# Mutating a minibinder against a MarR family regulator

The target is a DNA-binding MarR family transcriptional regulator from Actinomycetes.

Target sequence: MTTVPVEQRLGLDIKRAEQALMAEKNRVLAAHGLTVAQYAVLLTLRESPGISGAGIARACLVTPQAASAVLKTLELKGLVARSRDEWTRNSSHIELTAEGGHLLAEADRDAAAVEQRILDVLTDAERTTLRGLLERCVSAVHPGGDTRKP

Starting binder: SDPALEAFYAEFNPIHDELLYVAGPARNPDDFSPEAKAVYDELLQLYIDFMKSEYPQFTDEDIKDDLNARFL

Computed backbone of the complex, before any changes:
């Protein structure tokens, strides 16, 4: 066998890390009545005011249909609303409500604490390096190949 | 570390892999073939059972939207 030995492969390590992070985020967010997907959309709206539904899908790494379904639920819960430009039949402007902002602030303290536990075991340099390494991994496996020269 | 979570993914991951294979490029359940829809329905029921067992406050719709966002 001329392939990468199993013990040198990174796929399981990446999968295990992602699954552990999401499971812990699910646990802390459930106390606020939010799924991870609902939290991600609320966070994106706070960080990018005026973002469109398509922009939310891109920022959250979800399909436009998945983003639309989550937004519909959040709207029904009174946590988001369309801007007053919605009169133009353009759904490009989605905003947090006051209730959505308050819930997000509470939920984000707990979600950020999960992220802080990761930061507590890494130096700033290690965090920067890890981010760059993960970006390189994504680029290397991207369909269509990497056009960079060695 | 979490045996319940590990047991869940051991059952979930093969069905998820099958769905992605059968669905081809489709990622919107409304576009799934009948074969892909059947696999998706199995995956969805497994996810609902797990998530309600862990977090009884979520509705089936919350869980479906989360599945679609996270795994499609």
């Amino acid at each position: 066998m001329t392939t990468v030995p199993v013990e040198q492969r990174l796929g399981l390590d990446i999968k295990r890390a992602e699954q552990a992070l999401m499971a812990e985020k699910n646990r802390v967010l459930a106390a606020h009545g939010l799924t991870v997907a609902q939290y991600a959309v609320l966070l994106t709206l706070r960080e990018s005011p005026g973002i469109s539904g398509a922009g939310i899908a891109r920022a959250c790494l979800v399909t436009p249909q998945a983003a639309s379904a989550v937004l519909k639920t959040l709207e029904l819960k009174g946590l988001v609303a369309r801007s007053r430009d919605e009169w133009t039949r353009n759904s490009s402007h989605i905003e947090l409500t006051a209730e959505g902002g308050h819930l997000l602030a509470e939920a984000d303290r707990d979600a950020a604490a999960v992220e802080q536990r990761i930061l507590d075991v890494l130096t700033d340099a290690e965090r920067t390096t890890l981010r760059g390494l993960l970006e390189r991994c994504v680029s290397a496996v991207h369909p269509g190949g990497d056009t960079r020269k060695p | 570390s979490d045996p319940a979570l590990e047991a869940f993914y051991a059952e979930f991951n093969p069905i998820h892999d099958e769905l992605l294979y059968v669905a081809g490029p489709a990622r919107n359940p409304d576009d799934f073939s009948p074969e892909a829809k059947a696999v998706y329905d199995e995956l969805l029921q497994l996810y609902i059972d797990f998530m309600k067992s862990e977090y009884p406050q979520f509705t089936d719709e919350d869980i479906k939207d989360d599945l679609n966002a996270r795994f499609l």

All structures and binding outcomes here are computed, and none has been tested by experiment.

## Q57V

Problem: The starting binder is the first baseline. Its loop residue Q57 rests against target A30 and hydrogen-bonds to that residue's backbone. Is it true that Q57V would impair predicted recognition?

Solution: True, and severely. The mutant cannot be placed reliably on the target and is dropped. Valine's short, nonpolar side chain cannot make the hydrogen bond, which may contribute.

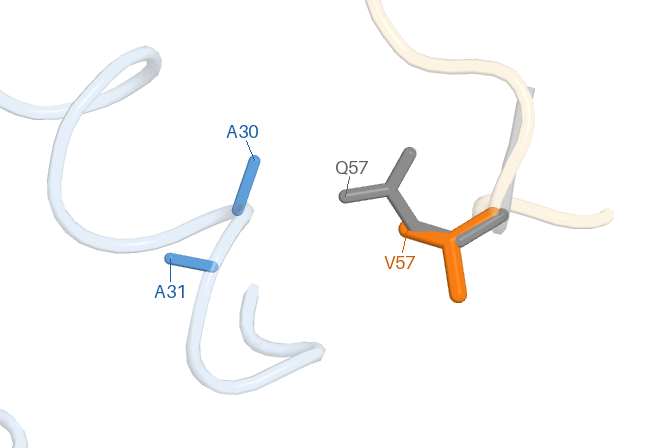
Q57V overlaid on the baseline pose near target A30 and A31, with the old side chain gray, the new one orange and target residues blue. In every panel, a dashed line is a polar contact in that particular model; some don't hold up in repeat predictions, and the text doesn't count them.

## Y9L+D62E

Problem: Y9, in helix 1, touches target Q19. D62, in helix 3, hydrogen-bonds to target Q38 and forms a salt bridge with target K77. Characterise the predicted binding outcome of Y9L+D62E.

Solution: Predicted binding improves, making this the baseline. L9 and E62 keep the old contacts, and E62 adds target T73. Binder N13 and D17 now engage target K15, while binder R70 leaves target M22. Glutamate's extra reach may help, but the two mutations' effects cannot be separated.

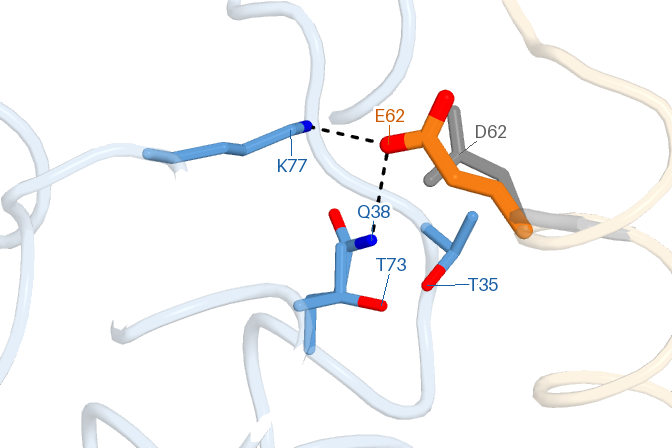
D62E with target T35, Q38, T73 and K77.

## L9I+N13H+N28F+F58S

Problem: In helix 1, L9 touches target Q19, and N13 lies against target K15 while hydrogen-bonding to Q19. Among the loop residues, N28 meets target Q65 and F58 covers target A30, G33, L34 and T35. Would L9I+N13H+N28F+F58S make the modelled complex more or less stable?

Solution: Much less stable, with no dependable binding arrangement. The baseline stays. Serine cannot cover the surface that phenylalanine does, but any of these mutations could be responsible.

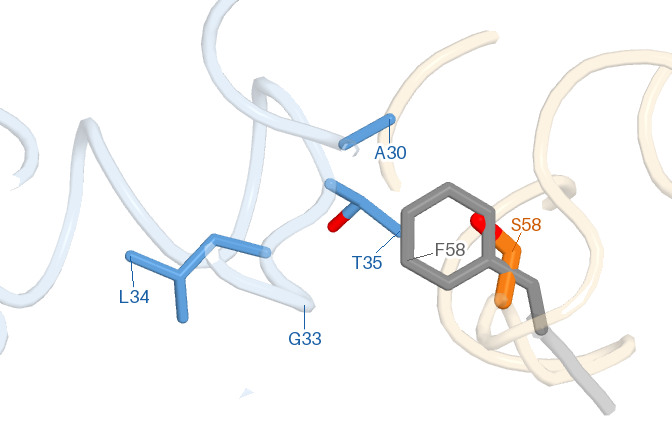
F58S overlaid on the baseline pose, with target A30, G33, L34 and T35.

## D65A

Problem: D65, in helix 3, touches target A69 and hydrogen-bonds to target T73. Is D65A a predicted improvement over the baseline?

Solution: No, it is a step backward and is dropped. Alanine keeps the contact with target A69 but cannot hydrogen-bond to T73, a bond that appears useful in this baseline.

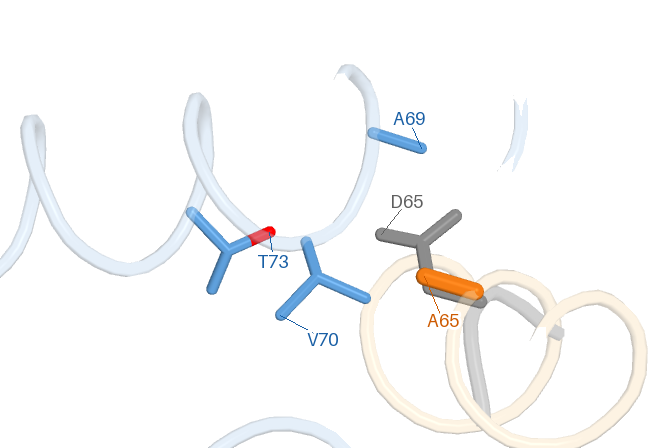
D65A with target A69, V70 and T73.

## N28Q

Problem: Loop residue N28 sits against target Q65. Is it true that N28Q would impair predicted recognition?

Solution: Not true; predicted recognition stays steady, and the baseline keeps N28. The longer amide adds a hydrogen bond to target Q65, which perhaps gains little over bonding to water.

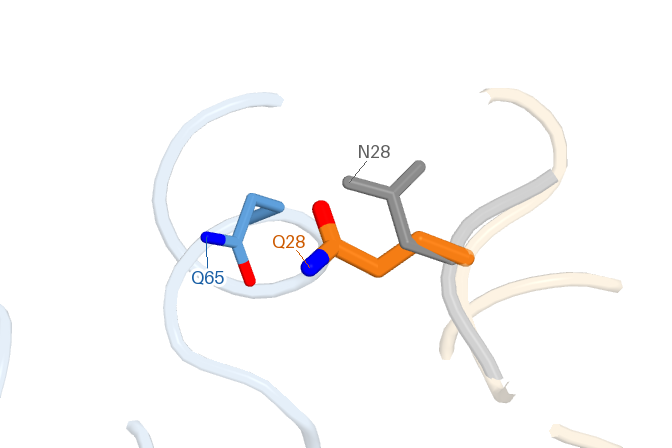
N28Q with target Q65.

## A69W

Problem: Binder A69, in helix 3, only grazes target A37, V62, A66 and V70. Characterise the predicted binding outcome of A69W.

Solution: Binding is predicted to improve, and the mutant becomes the baseline. Tryptophan settles against target A37, A40, V41, C60, V62, A67 and V70, and binder D66 gains a hydrogen bond to the backbone of target V36. The large ring probably fills a hydrophobic pocket that alanine leaves mostly empty.

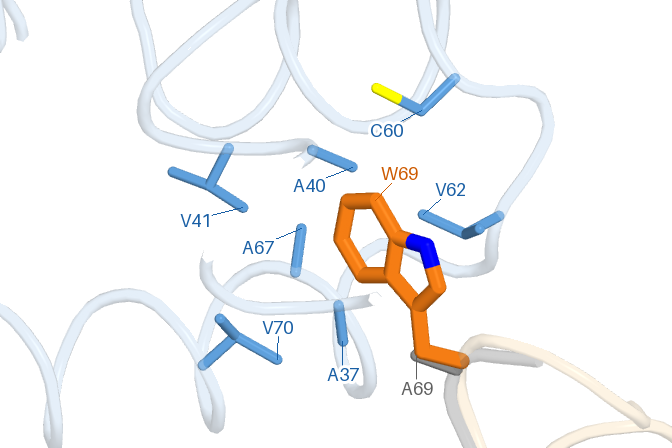
A69W with target A37, A40, V41, C60, V62, A67 and V70.

## E11K+F50Y+D65A+W69F

Problem: E11 in helix 1 and F50 in helix 2 make no lasting target contact. D65 now touches only target A69, and W69 occupies the hydrophobic pocket. Would E11K+F50Y+D65A+W69F make the modelled complex more or less stable?

Solution: More stable, so all four mutations enter the baseline. K11 and Y50 stay off the interface, and A65 touches target A69 and V70. F69 keeps the pocket contacts except target A67, while binder D66 loses its bond to target V36.

No single mutation can be credited. D65A may cost less here than it did alone, because D65's bond to target T73 is already absent.

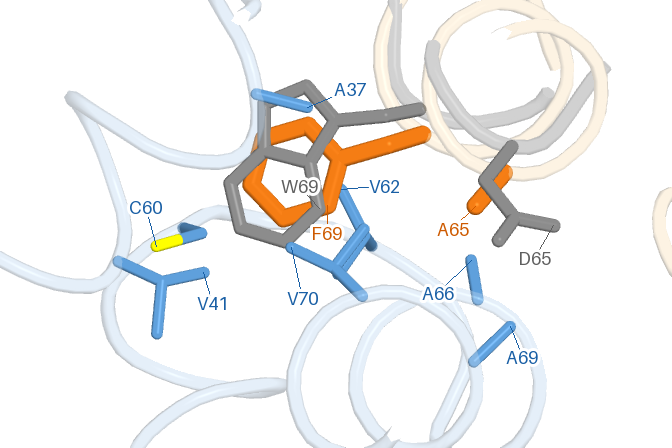
W69F+D65A with target A37, V41, C60, V62, A66, A69 and V70.

## N13E+N68D+F69A+R70M

Problem: N13 engages target K15 and Q19. In helix 3, N68 brushes target A66, F69 fills the pocket and R70 touches target V36. Is N13E+N68D+F69A+R70M a predicted improvement over the baseline?

Solution: No, it is a large step backward, lacks a credible pose and is dropped. Emptying the pocket may contribute, but earlier baselines dock with alanine there, so the other changes probably matter too.

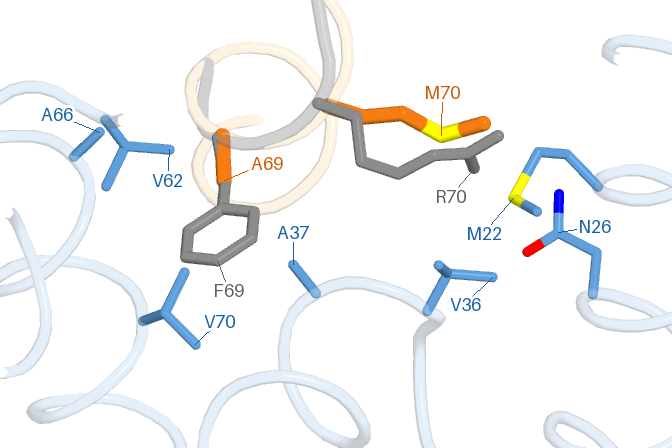
F69A+R70M overlaid on the baseline pose, with target M22, N26, V36, A37, V62, A66 and V70.

## N13D+D66N+F69L+R70K

Problem: N13, F69 and R70 have the contacts just described. D66, in helix 3, lies against target T35 and A37 and hydrogen-bonds to the A37 backbone. Is it true that N13D+D66N+F69L+R70K would impair predicted recognition?

Solution: True, and greatly. No trustworthy complex emerges, and the baseline stays. Each swap looks mild, but together they alter charges and remove the pocket's aromatic ring. Their individual costs are unknown.

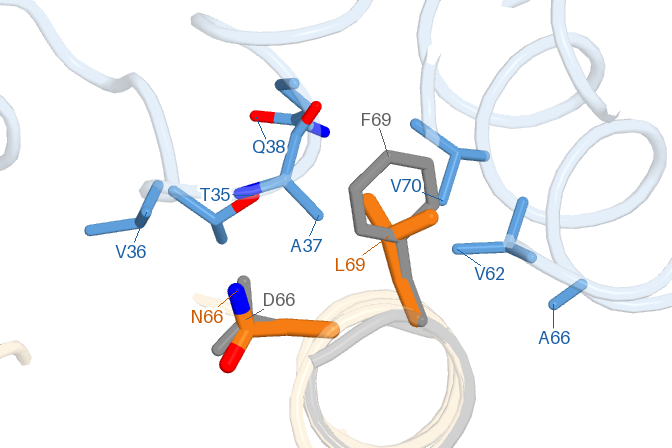
F69L+D66N overlaid on the baseline pose, with target T35, V36, A37, Q38, V62, A66 and V70.

## L5N

Problem: L5, in helix 1, leans on target A23. Characterise the predicted binding outcome of L5N.

Solution: Predicted binding is essentially unchanged, and L5 stays. Asparagine hardly reaches target A23, suggesting that this small hydrophobic contact contributes little.

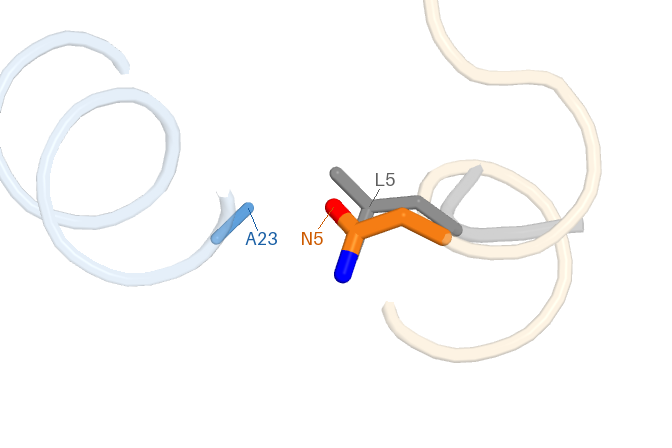
L5N with target A23.

## D17V+Y55D

Problem: D17, in helix 1, now only skims target K15. Loop residue Y55 lies across target N26, R27 and A30. Would D17V+Y55D make the modelled complex more or less stable?

Solution: Less stable, so the baseline stays. V17 remains marginal, and D55 only brushes target A30 and G33. Binder Q57 loses its hydrogen bond to target A30, although binder M51 gains contact with target N26 and binder D66 bonds to the target V36 backbone. Losing tyrosine's broad face is a plausible cause, though it is not isolated.

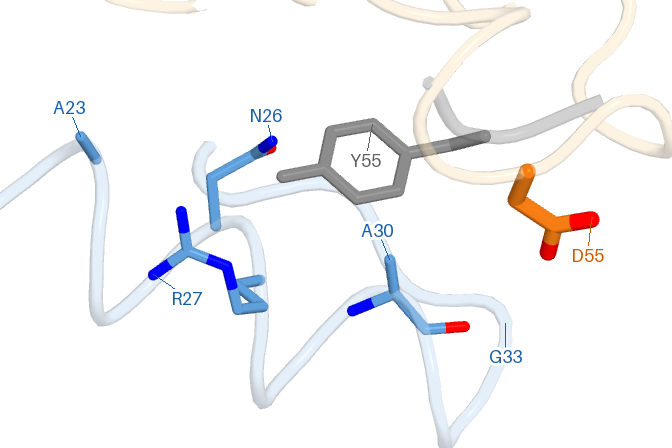
Y55D with target A23, N26, R27, A30 and G33.

## Y55Q+E61Y+F69V+R70N

Problem: Y55 covers target N26, R27 and A30. In helix 3, E61 grazes target T73, F69 fills the pocket and R70 meets target V36. Is Y55Q+E61Y+F69V+R70N a predicted improvement over the baseline?

Solution: No, it is far worse and is discarded, with its position on the target uncertain. Removing aromatic rings from two separate patches may be too costly, but the blame cannot be divided.

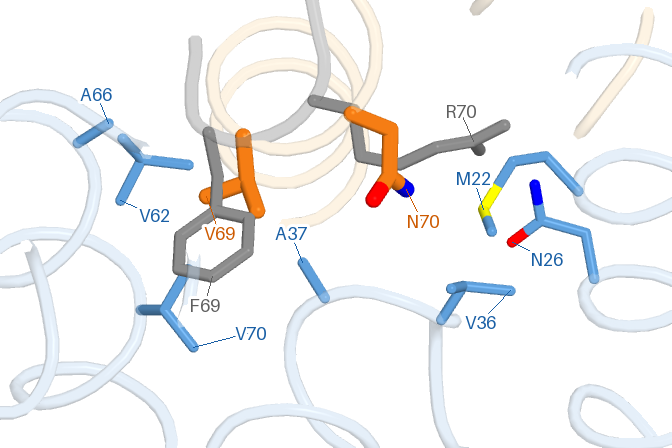
F69V+R70N with target M22, N26, V36, A37, V62, A66 and V70.

## N68A+R70G

Problem: N68 makes slight contact with target A66, and R70 rests on target V36. Is it true that N68A+R70G would impair predicted recognition?

Solution: True, predicted recognition suffers, and the baseline stays. Binder A68 sits more closely against target A66, but G70 has no persistent contact. Glycine removes the side chain and tends to loosen helices, making it the likelier cause.

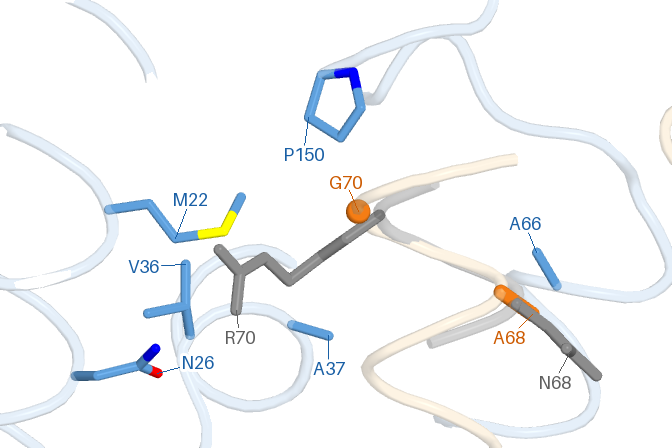
R70G+N68A with target M22, N26, V36, A37, A66 and P150.

## E54Q

Problem: E54, in helix 2, has no regular contact with the target. Characterise the predicted binding outcome of E54Q.

Solution: Predicted binding is about the same, and E54 stays. Glutamine also remains clear of the target, so the charge here seems unimportant.

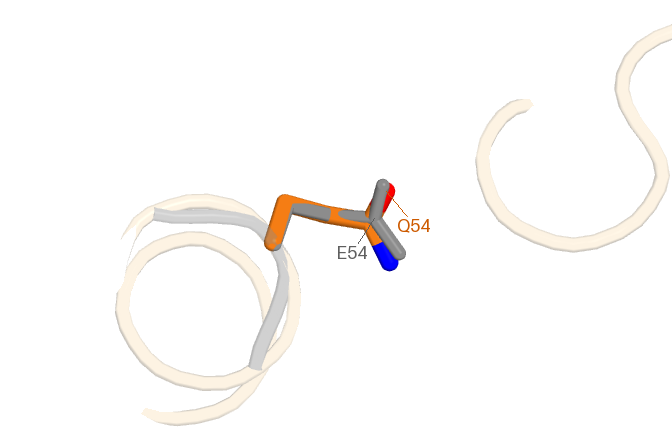
E54Q, with no target residue near enough to draw.

## L9Q+Y55R

Problem: L9 touches target Q19, and Y55 spans target N26, R27 and A30. Would L9Q+Y55R make the modelled complex more or less stable?

Solution: Less stable, and the mutant is dropped. Q9 scarcely reaches target Q19, and binder A65 loses target V70. R55 hydrogen-bonds to target N26 and still touches R27 and A30. Looser packing at position 9 or a positive charge beside target R27 could explain the decline.

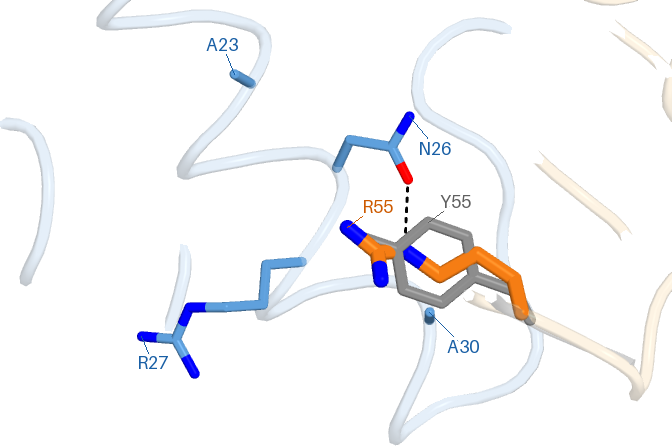
Y55R with target A23, N26, R27 and A30.

## A26N

Problem: Binder A26, in a loop, makes no sustained target contact. Is A26N a predicted improvement over the baseline?

Solution: No, it is on par, and A26 stays. The asparagine also finds no target partner, which probably explains the lack of effect.

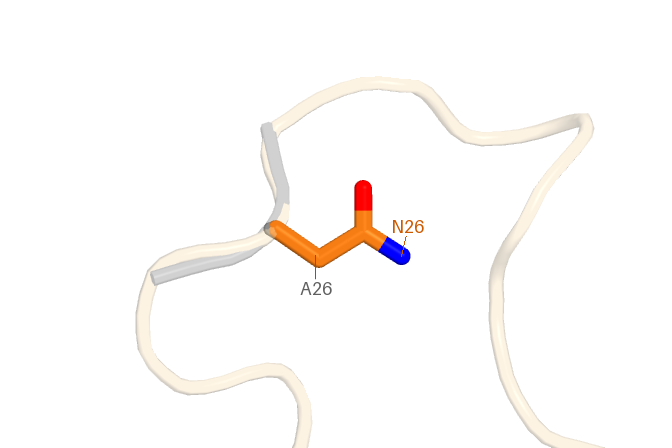
A26N, with no target residue close enough to show.

## The final design

The best design is the baseline reached with E11K+F50Y+D65A+W69F. Relative to the start, it carries Y9L+E11K+F50Y+D62E+D65A+A69F. Its predicted binding is far better, and its interface is modelled with confidence.

Final binder: SDPALEAFLAKFNPIHDELLYVAGPARNPDDFSPEAKAVYDELLQLYIDYMKSEYPQFTDEEIKADLNFRFL

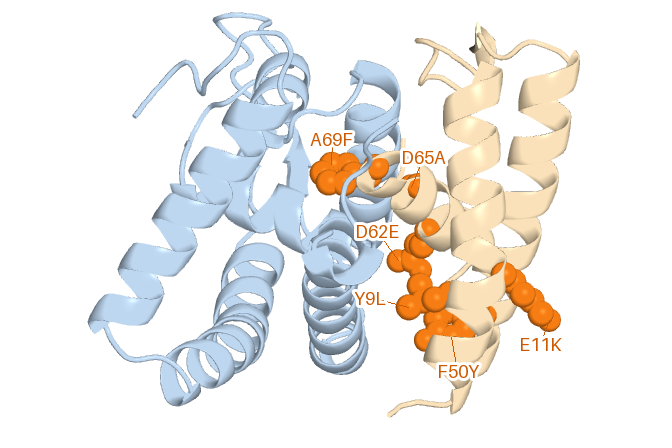
The final complex, with the target pale blue, the binder pale orange and side chains that differ from the start as orange spheres.

## What this target wants

The predictions favor a large aromatic residue at binder position 69, filling the pocket of target A37, A40, V41, C60, V62 and V70. Tryptophan helps on its own, and the best design uses phenylalanine. Nearby, they favor an acidic E62 by target Q38 and K77, D66 at the target A37 backbone, and R70 against target V36. Alanine at binder position 65 succeeds only alongside other changes.

In the binder's loop, they favor Q57 for its hydrogen bond to target A30, flanked by aromatic Y55 and F58. In helix 1, the best design keeps nonpolar L9 and the amide N13 by target Q19. Of these loop and helix 1 residues, only Q57 is mutated alone.

Binder positions 5, 26, 28 and 54 tolerate the amides tried, without predicted gain. The predictions argue against valine at 57 and against combinations that remove the rings at 55, 58 or 69 or replace N13 or R70.